The target is a GED domain-containing protein: MKFSDEEIRNILELKEEITEKIVKCQEQIEKLEKSLSAVDTILKQSSFTKASEIISNSSDTKKEANRVSIPITKNSDGTIIANAFVSDDKVSIILEENVILSSETPPLKTFFIERIIGEMKKKDGQEVQSGKIGRDDVIDCVINNSGSAIREIIIKNYRQKERVDEIINTATWSLTRMIENSE

The starting minibinder is: SEKLRTEYIYRVFDKVLKEVAKAKSEGEAFFLYKRLMRYVRIYAKAEPEIAARVLAALERKYPDNKNVQNAIMFVLLSNDKEFEKLFRKAAQ

The two are predicted to dock like this:
Amino acid sequence: MKFSDEEIRNILELKEEITEKIVKCQEQIEKLEKSLSAVDTILKQSSFTKASEIISNSSDTKKEANRVSIPITKNSDGTIIANAFVSDDKVSIILEENVILSSETPPLKTFFIERIIGEMKKKDGQEVQSGKIGRDDVIDCVINNSGSAIREIIIKNYRQKERVDEIINTATWSLTRMIENSE
Amino acid sequence: SEKLRTEYIYRVFDKVLKEVAKAKSEGEAFFLYKRLMRYVRIYAKAEPEIAARVLAALERKYPDNKNVQNAIMFVLLSNDKEFEKLFRKAAQ
């Protein structure tokens, strides 16, 4: 079957239109999946809070700052591979004990650490040179291992609320991609 | 018709890369890296060599834009090793 150039252009335009609709649907599915995960986290924390309150009533009156964890899950089945904890000046990503990943493996090293955190460090360095912040205020990433496996990823001095979302999003993608690559 | 397919793929990827180049926040940039990844995966499934050549040409169009460099790296890390080989060959 032979098509004229004009017919081929029309087919290519149809493909472009269909592709745009597919991409928009994929983006909406991801957005809804994140919302559902947030809802499920709230429901699980409500259950743990009830159990934790029973146990806490047997201890002294010390009150800790409330910490909300953000689970990092596999895309394939929702299995938790890490938890992110956000405080005023740092993000702590704690890997589950059964997760065996190396800090030297892409995309964690080459994308998250070197590109994403690296660009934030560069922007902070420019603010140090202009006198807006001190050298000790520059964003930093510390990785703690047990043996060869990552246990924690700590990002200090994120300084801006908008950075937290990107740190968690890119770390989540990097960790889940590393697991996909190892499977 | 390879010329026509190349022209249309170039236009689609360039439209996304223009948005990437203009991203003003890290969160907006990451969303757009994923958008580029989604388009590249769809077109590379059917036309992997053309998609790789187009992406390499567009990298050269935006040589000093860090968001575009990060987007292309993200896409290469998100695809299989064969696509990365095709991209590296086209970028020579």
């Amino acid at each position: 079957m032979k098509f004229s150039d004009e017919e081929i252009r029309n087919i290519l335009e149809l493909k472009e239109e269909i592709t745009e609709k597919i991409v928009k649907c994929q983006e909406q599915i991801e957005k809804l999946e994140k919302s559902l995960s947030a809802v499920d986290t709230i429901l699980k924390q409500s259950s743990f809070t009830k159990a934790s309150e029973i146990i806490s009533n047997s201890s002294d009156t010390k009150k800790e700052a409330n910490r909300v964890s953000i689970p990092i899950t596999k895309n394939s089945d929702g299995t938790i591979i890490a938890n992110a904890f956000v405080s005023d000046d740092k993000v702590s990503i704690i890997l589950e004990e059964n997760v065996i990943l190396s800090s030297e493996t892409p995309p964690l090293k080459t994308f998250f650490i070197e590109r994403i955190i690296g660009e934030m460090k560069k922007k902070d360095g420019q603010e140090v040179q202009s006198g807006k912040i001190g050298r000790d205020d520059v964003i930093d990433c510390v990785i703690n291992n047990s043996g060869s496996a990552i246990r924690e990823i700590i990002i200090k001095n994120y300084r801006q609320k908008e950075r937290v979302d990107e740190i968690i999003n890119t770390a989540t993608w990097s960790l889940t991609r590393m697991i996909e690559n190892s499977e | 018709s390879e010329k026509l397919r190349t022209e249309y793929i170039y236009r689609v990827f360039d439209k996304v890369l223009k948005e990437v180049a203009k991203a003003k926040s890290e969160g907006e940039a990451f969303f757009l890296y994923k958008r580029l990844m989604r388009y590249v995966r769809i077109y590379a499934k059917a036309e992997p060599e053309i998609a790789a050549r187009v992406l390499a040409a567009l990298e050269r169009k935006y040589p000093d834009n860090k968001n575009v460099q990060n987007a292309i790296m993200f896409v290469l890390l998100s695809n299989d090793k064969e696509f990365e080989k095709l991209f590296r060959k086209a970028a020579q």

All structures and binding effects here are computed rather than measured, and may be mistaken.

Binder Phe30 rests against the target's Asn169, Thr170 and Trp173, binder Asn70 hydrogen-bonds to target Arg115, and binder Ile9 has no lasting contact. Do Ile9Ala, Phe30Tyr and Asn70Asp raise binding?

They don't; predicted binding is flat, and the starting design remains the current lead. Asp70 forms a salt bridge with Arg115, while Tyr30 only grazes target Glu166. The new charge pair may offset the lost packing.

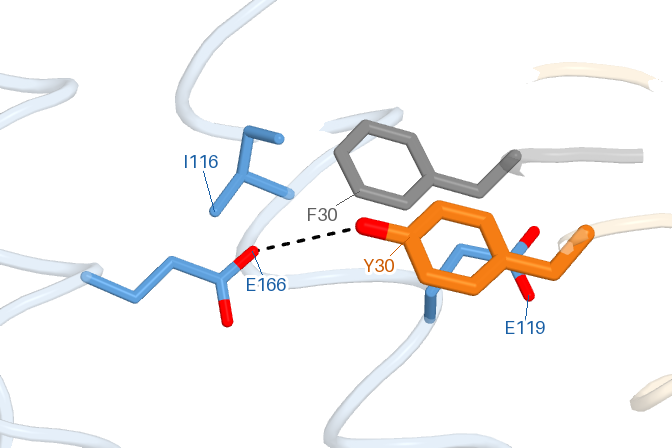
Phe30Tyr is overlaid near target Ile116, Glu119 and Glu166, with the old side chain gray, the new one orange and target residues blue. Dashes in these pictures mark polar contacts in a single prediction; the description keeps to bonds found in a majority of the models.

Binder Met73 touches the target's Thr110, Phe111 and Arg115, and binder Leu77 its Pro107, Phe111 and Arg177. What do Met73Leu and Leu77Gln, together with Asn70Asp, do to target engagement?

Probably little, so the lead stands. The binder shifts, bringing Asp70 to target Thr110, Leu73 to target Pro106 and Gln77 to target Thr105 and Met178. It seems to exchange its contacts for comparable ones.

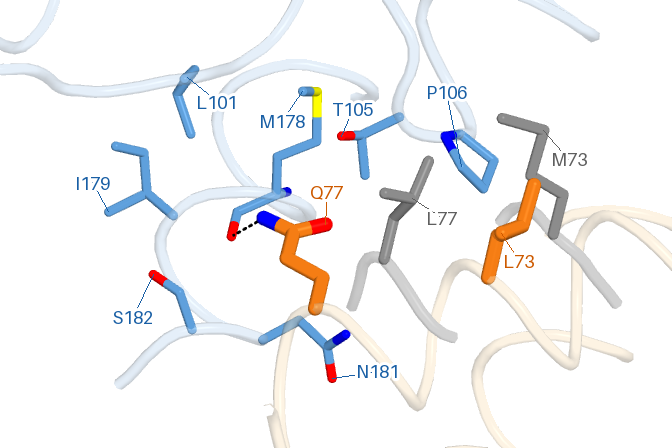
Leu77Gln and Met73Leu are overlaid near target Thr105, Pro106 and Met178.

Binder Lys34 and Arg38 form salt bridges with target Glu30, and Arg38 also lies against target Val23 and Gln26. Are Phe30Tyr, Lys34Arg and Arg38Leu likely to make the binder stickier?

No, likely far less sticky, and no reliable bound arrangement emerges. Tyr30 was tolerated earlier and Arg34 keeps its charge, so suspicion falls on Leu38, which cannot pair with Glu30.

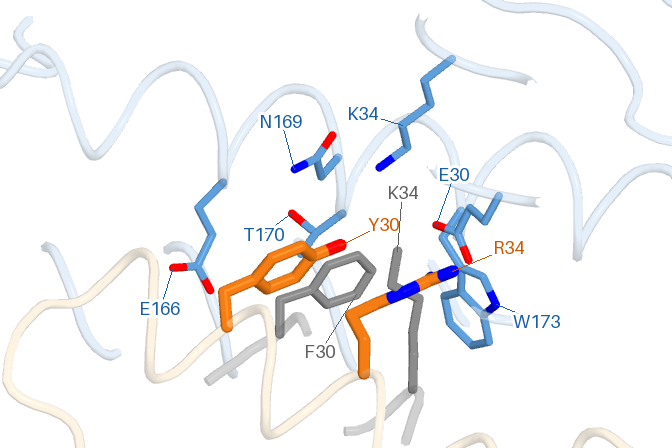
Phe30Tyr and Lys34Arg are placed on the lead's pose near target Glu30, Asn169 and Trp173.

Binder Leu4 touches the target's Asp5, Ile8 and Arg9, and binder Tyr8 its Leu12 and Glu13; binder Glu7 has no steady partner. Are Leu4Glu, Glu7Gln and Tyr8Asp harmful or helpful?

Very harmful, by prediction, and the mutant cannot be placed with confidence. It probably loses hydrophobic packing while bringing negative charges toward the acidic Asp5 and Glu13.

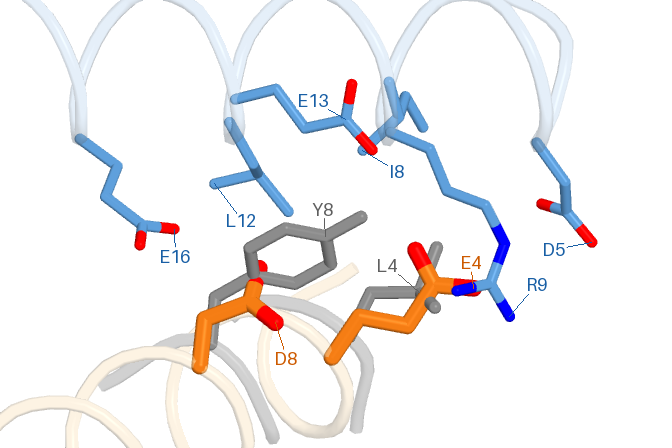
Tyr8Asp and Leu4Glu are placed on the lead's pose near target Asp5, Leu12 and Glu13.

Binder Glu26 pairs with target Lys123 but sits beside the like-charged target Glu166. Binder Tyr33 touches target Phe111, and binder Val68 makes no lasting contact. Do Glu26Arg, Tyr33Arg and Val68Ala raise binding?

They are predicted to, and this mutant becomes the current lead. The new arginines form salt bridges with Glu166. Arg26 also meets target Met120 and Glu162, while Arg33 keeps Phe111 and hydrogen-bonds to target Thr170. Turning repulsion into attraction plausibly helps, though no substitution is tested alone.

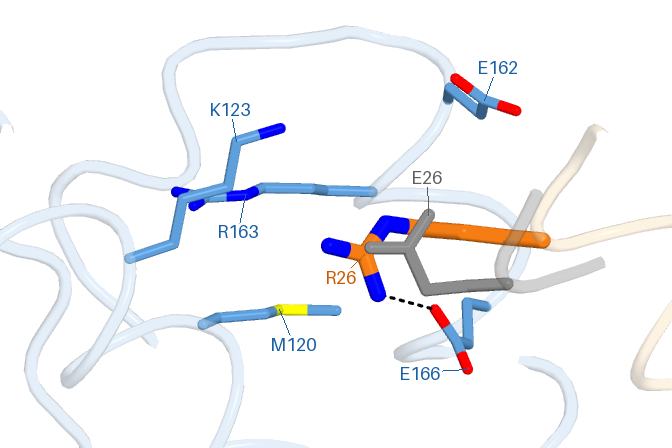
Glu26Arg is shown with target Met120, Lys123, Glu162 and Glu166.

Binder Asn70 now touches target Phe111 and hydrogen-bonds to target Arg115 and Glu119, while binder Arg38 still pairs with target Glu30. How do Arg38Val and Asn70His affect engagement?

Probably they weaken it greatly. Val38 reaches only target Val23, and His70 finds no steady partner. Losing the salt bridge, the hydrogen bonds or both could account for the drop.

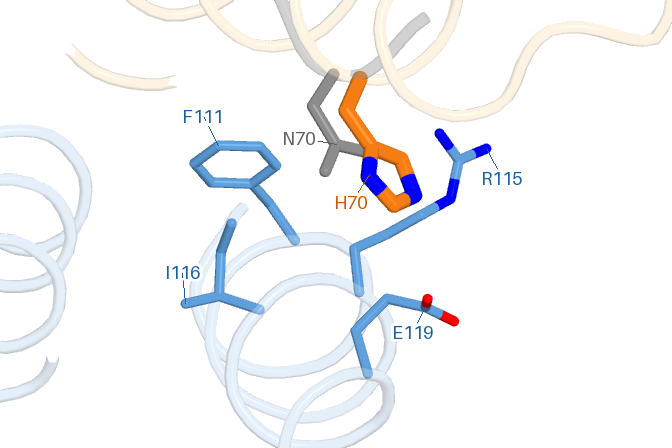
Asn70His is shown with target Phe111, Arg115 and Glu119.

Binder Arg26 pairs with target Glu166, and binder Leu77 nestles among target Pro107, Phe111 and Trp173. The backbone at binder Leu77 and Asn79 hydrogen-bonds to target Arg177. Are Arg26Met, Leu77Phe and Asn79Met likely to make the binder stickier?

No, likely unchanged, and the lead stays. Met26 keeps its packing without the salt bridge, and Phe77 adds target Pro106. The bonds to Arg177 survive, presumably because they need no particular side chain.

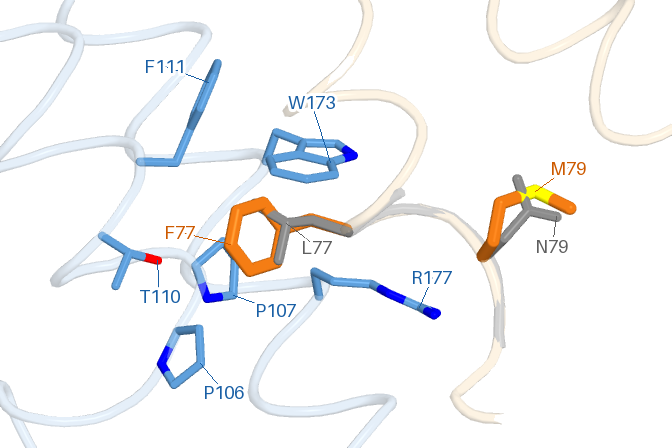
Leu77Phe and Asn79Met are shown with target Pro106, Phe111, Trp173 and Arg177.

Binder Tyr39 covers the target's Thr19, Glu20 and Val23, and binder Met73 its Thr110, Phe111 and Arg115. Are Tyr39Phe and Met73Leu harmful or helpful?

Helpful, by prediction, and both pass into the current lead. Phe39 covers the same patch, Leu73 touches only Phe111, and binder Lys15 gains a salt bridge with target Glu20. The hydroxyl seems dispensable and the new charge pair may contribute, but credit cannot be divided.

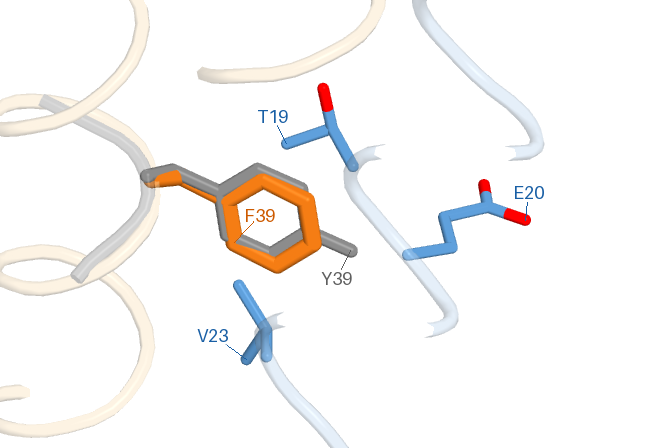
Tyr39Phe is shown with target Thr19, Glu20 and Val23.

Binder Leu4 lies against the target's Asp5, Ile8 and Arg9, binder Ala46 brushes its Lys15, and binder Ser78 makes a backbone hydrogen bond to its Arg177. Do Leu4Tyr, Ala46Asp and Ser78Lys raise binding?

They don't; predicted binding falls sharply. Tyr4 hydrogen-bonds to Asp5 and Arg9 but leaves Ile8, and Asp46 and Lys78 hold nothing steadily. The binder shifts, perhaps to accommodate the larger side chains, and its Arg26 loses packing.

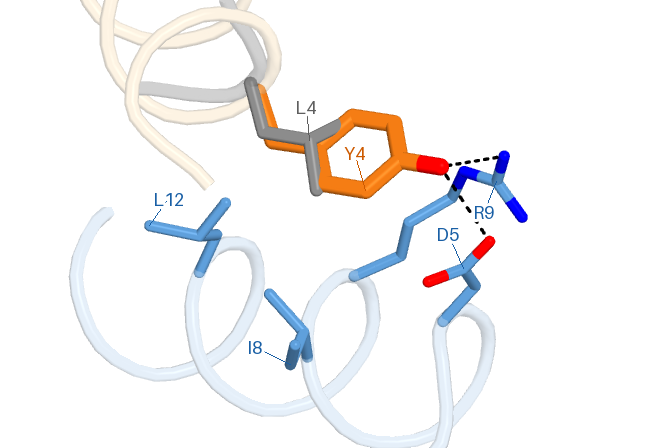
Leu4Tyr is overlaid near target Asp5, Ile8 and Arg9.

Binder Phe39 covers target Thr19, Glu20 and Val23, binder Arg41 sits near the like-charged target Arg177, and binder Phe74 meets target Phe111 and Trp173. What follows for engagement from Phe39Trp, Arg41Lys and Phe74Asn?

Probably much weaker engagement. Trp39 adds target Glu16, but the binder moves, and Lys41 and Asn74 lack steady contacts. A small polar asparagine is likely a poor replacement for a ring against this aromatic patch.

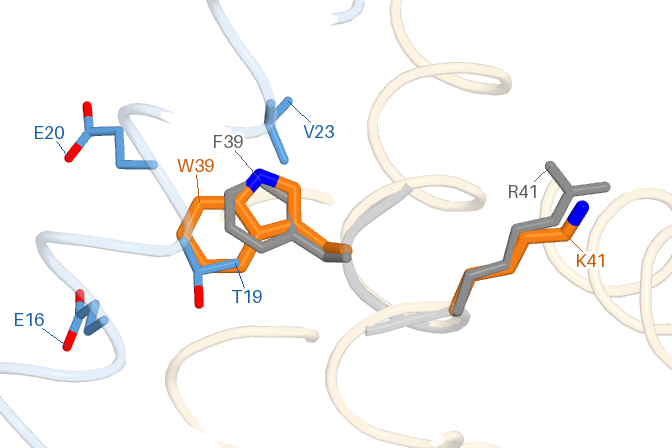
Phe39Trp and Arg41Lys are overlaid with target Glu16, Thr19, Glu20 and Val23.

Binder Arg11 pairs with target Glu16, binder Phe31 touches target Glu27, and binder Leu73 touches target Phe111. Are Arg11Pro, Phe31Asp and Leu73Val likely to make the binder stickier?

No, likely far less sticky. Those contacts all vanish, and each substitution is suspect: proline disrupts helices, aspartate could repel Glu27, and valine may be too short to reach Phe111.

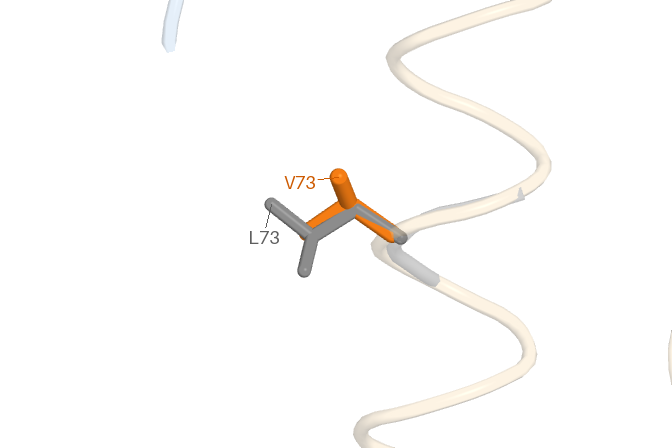
Leu73Val is shown with the old binder laid onto the new pose.

Binder Arg26 pairs with target Glu166 but lies near target Arg163, binder Arg41 lies near target Arg177, and binder Lys89 has no lasting contact. Are Arg26His, Arg41Gln and Lys89Glu harmful or helpful?

Helpful, as modelled, and this mutant becomes the current lead. His26 fits against target Glu162, Arg163 and Glu166, hydrogen-bonding to the glutamates, while Gln41 and Glu89 have no steady partners. Less repulsion from the target's arginines is a plausible explanation.

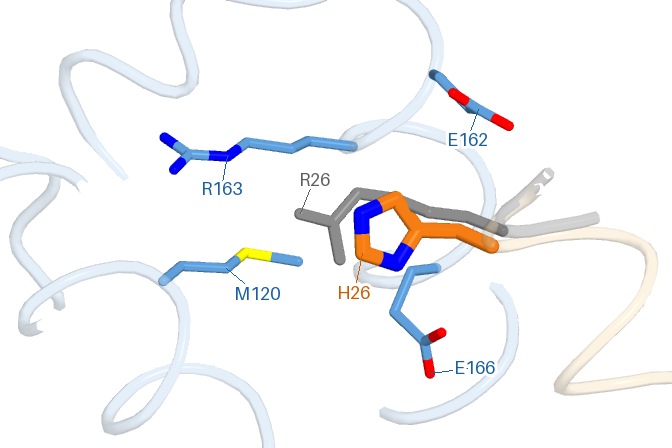
Arg26His is shown with target Glu162, Arg163 and Glu166.

Binder Val12 touches target Glu16, binder His26 bonds to target Glu162 and Glu166, and binder Ser78 to target Arg177. Do Val12Asn, His26Lys and Ser78Phe raise binding?

They don't; computed binding is far lower. With no trustworthy bound structure, contacts cannot identify the cause, although this is another poor result with a bulky residue at binder position 78.

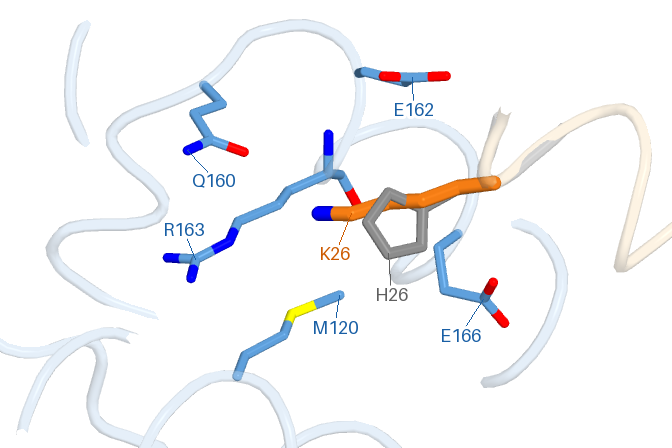
His26Lys is placed on the lead's pose near target Glu162, Arg163 and Glu166.

Binder Phe30 now touches target Asn169, and binder Asn79 makes a backbone bond to target Arg177, which binder Asp80 just skims. What do Phe30Leu, Asn79Tyr and Asp80Asn do to engagement?

Probably they weaken it. Leu30 and Tyr79 preserve the old contacts and Asn80 loses only a marginal one, so the contacts leave this result unexplained.

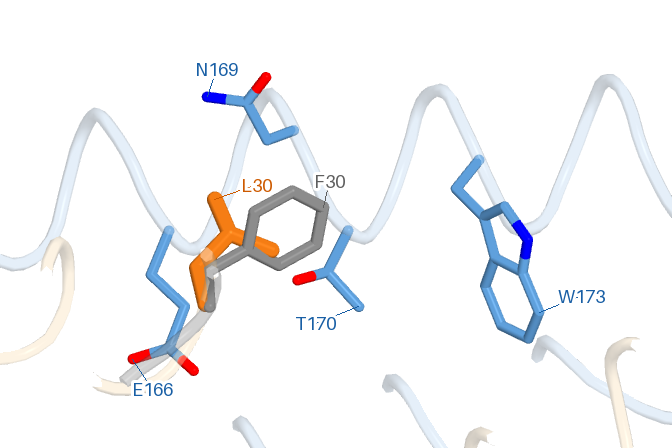
Phe30Leu is shown with target Asn169, Thr170 and Trp173.

Binder Phe39 covers the target's Thr19, Glu20 and Val23, and binder Ile42 its Thr19 and Ile22. Are Phe39Arg and Ile42Met likely to make the binder stickier?

No, likely less sticky. Met42 adds Val23, but Arg39 leaves Thr19 and forms no salt bridge with Glu20. This largely nonpolar patch may prefer firm hydrophobic shapes to flexible chains.

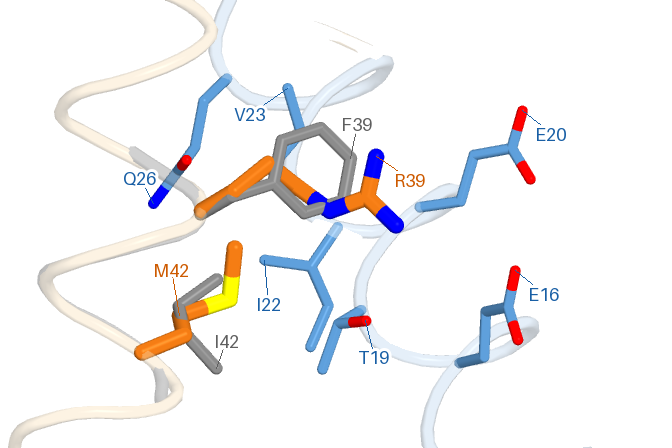
Ile42Met and Phe39Arg are shown with target Thr19, Glu20, Ile22 and Val23.

Binder Tyr8 contacts the target's Arg9, Leu12 and Glu13, binder His26 its Glu162, Arg163 and Glu166, and binder Arg38 its Val23, Gln26 and Glu30. Are Tyr8His, His26Gln and Arg38Thr harmful or helpful?

Very harmful, by prediction. His8 keeps Leu12 and reaches target Glu16 but loses the hydrogen bond to Glu13. Gln26 retains only Glu166, and Thr38 only Val23. Every mutant lacking Arg38 fares much worse, suggesting that it matters, though it never changes alone.

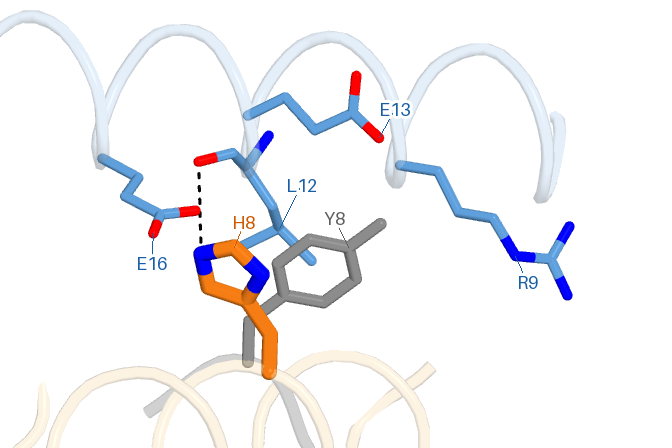
Tyr8His is shown with target Arg9, Leu12, Glu13 and Glu16.

Binder His26 bonds to target Glu162 and Glu166, binder Phe30 touches target Asn169, and binder Leu73 touches target Phe111. Do His26Glu, Phe30Tyr and Leu73Met raise binding?

They don't; they are predicted to lower it. Tyr30 keeps Asn169, and Met73 regains target Thr110 and Arg115. Glu26 pairs with target Lys123 but abandons the acidic patch, which may be the main cost.

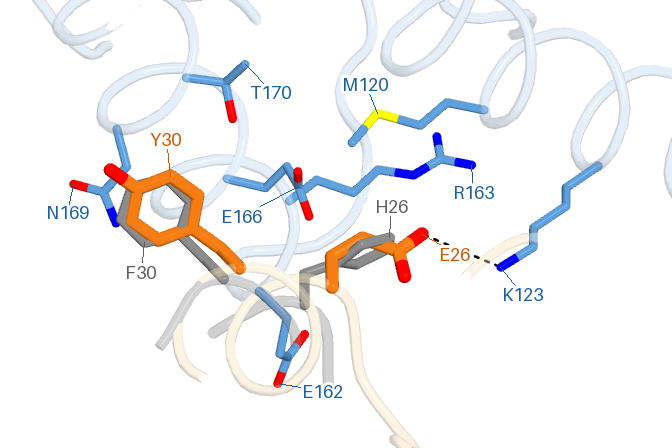
His26Glu and Phe30Tyr are shown with target Lys123, Glu162, Glu166 and Asn169.

The best design carries Glu26His, Tyr33Arg, Tyr39Phe, Arg41Gln, Val68Ala, Met73Leu and Lys89Glu. Its interface is modelled confidently, and it is predicted to bind far better than the start: SEKLRTEYIYRVFDKVLKEVAKAKSHGEAFFLRKRLMRFVQIYAKAEPEIAARVLAALERKYPDNKNAQNAILFVLLSNDKEFEKLFREAAQ

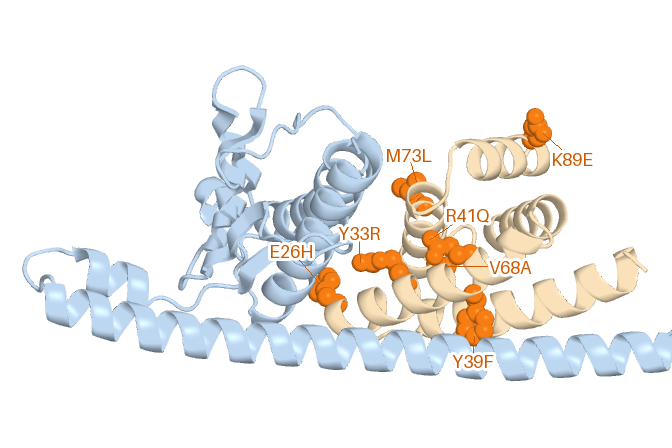
The whole complex shows the target in pale blue and the binder in pale orange, with substituted side chains as orange spheres.

The predictions favor positive side chains along the target's acidic helix: binder Arg11, Lys15 and Arg35 face target Glu16, Glu20 and Glu27 respectively, and binder Lys34 and Arg38 face target Glu30. Nearby, they favor hydrophobic or aromatic packing from binder Leu4, Tyr8, Phe39 and Ile42.

Around target Phe111 and Trp173, they favor nonpolar residues such as binder Leu73, Phe74 and Leu77, flanked by hydrogen bonds from binder Asn70 and from the backbone at binder positions 77 to 79. Target Glu166 is best served by binder Arg33 and a hydrogen-bonding His26.

Because the substitutions come in groups, the warnings are inferences. The predictions argue against acids facing the target's acidic patches, shortening binder Arg38, making the packing positions polar, adding bulk at binder position 78 and putting proline in a contact helix.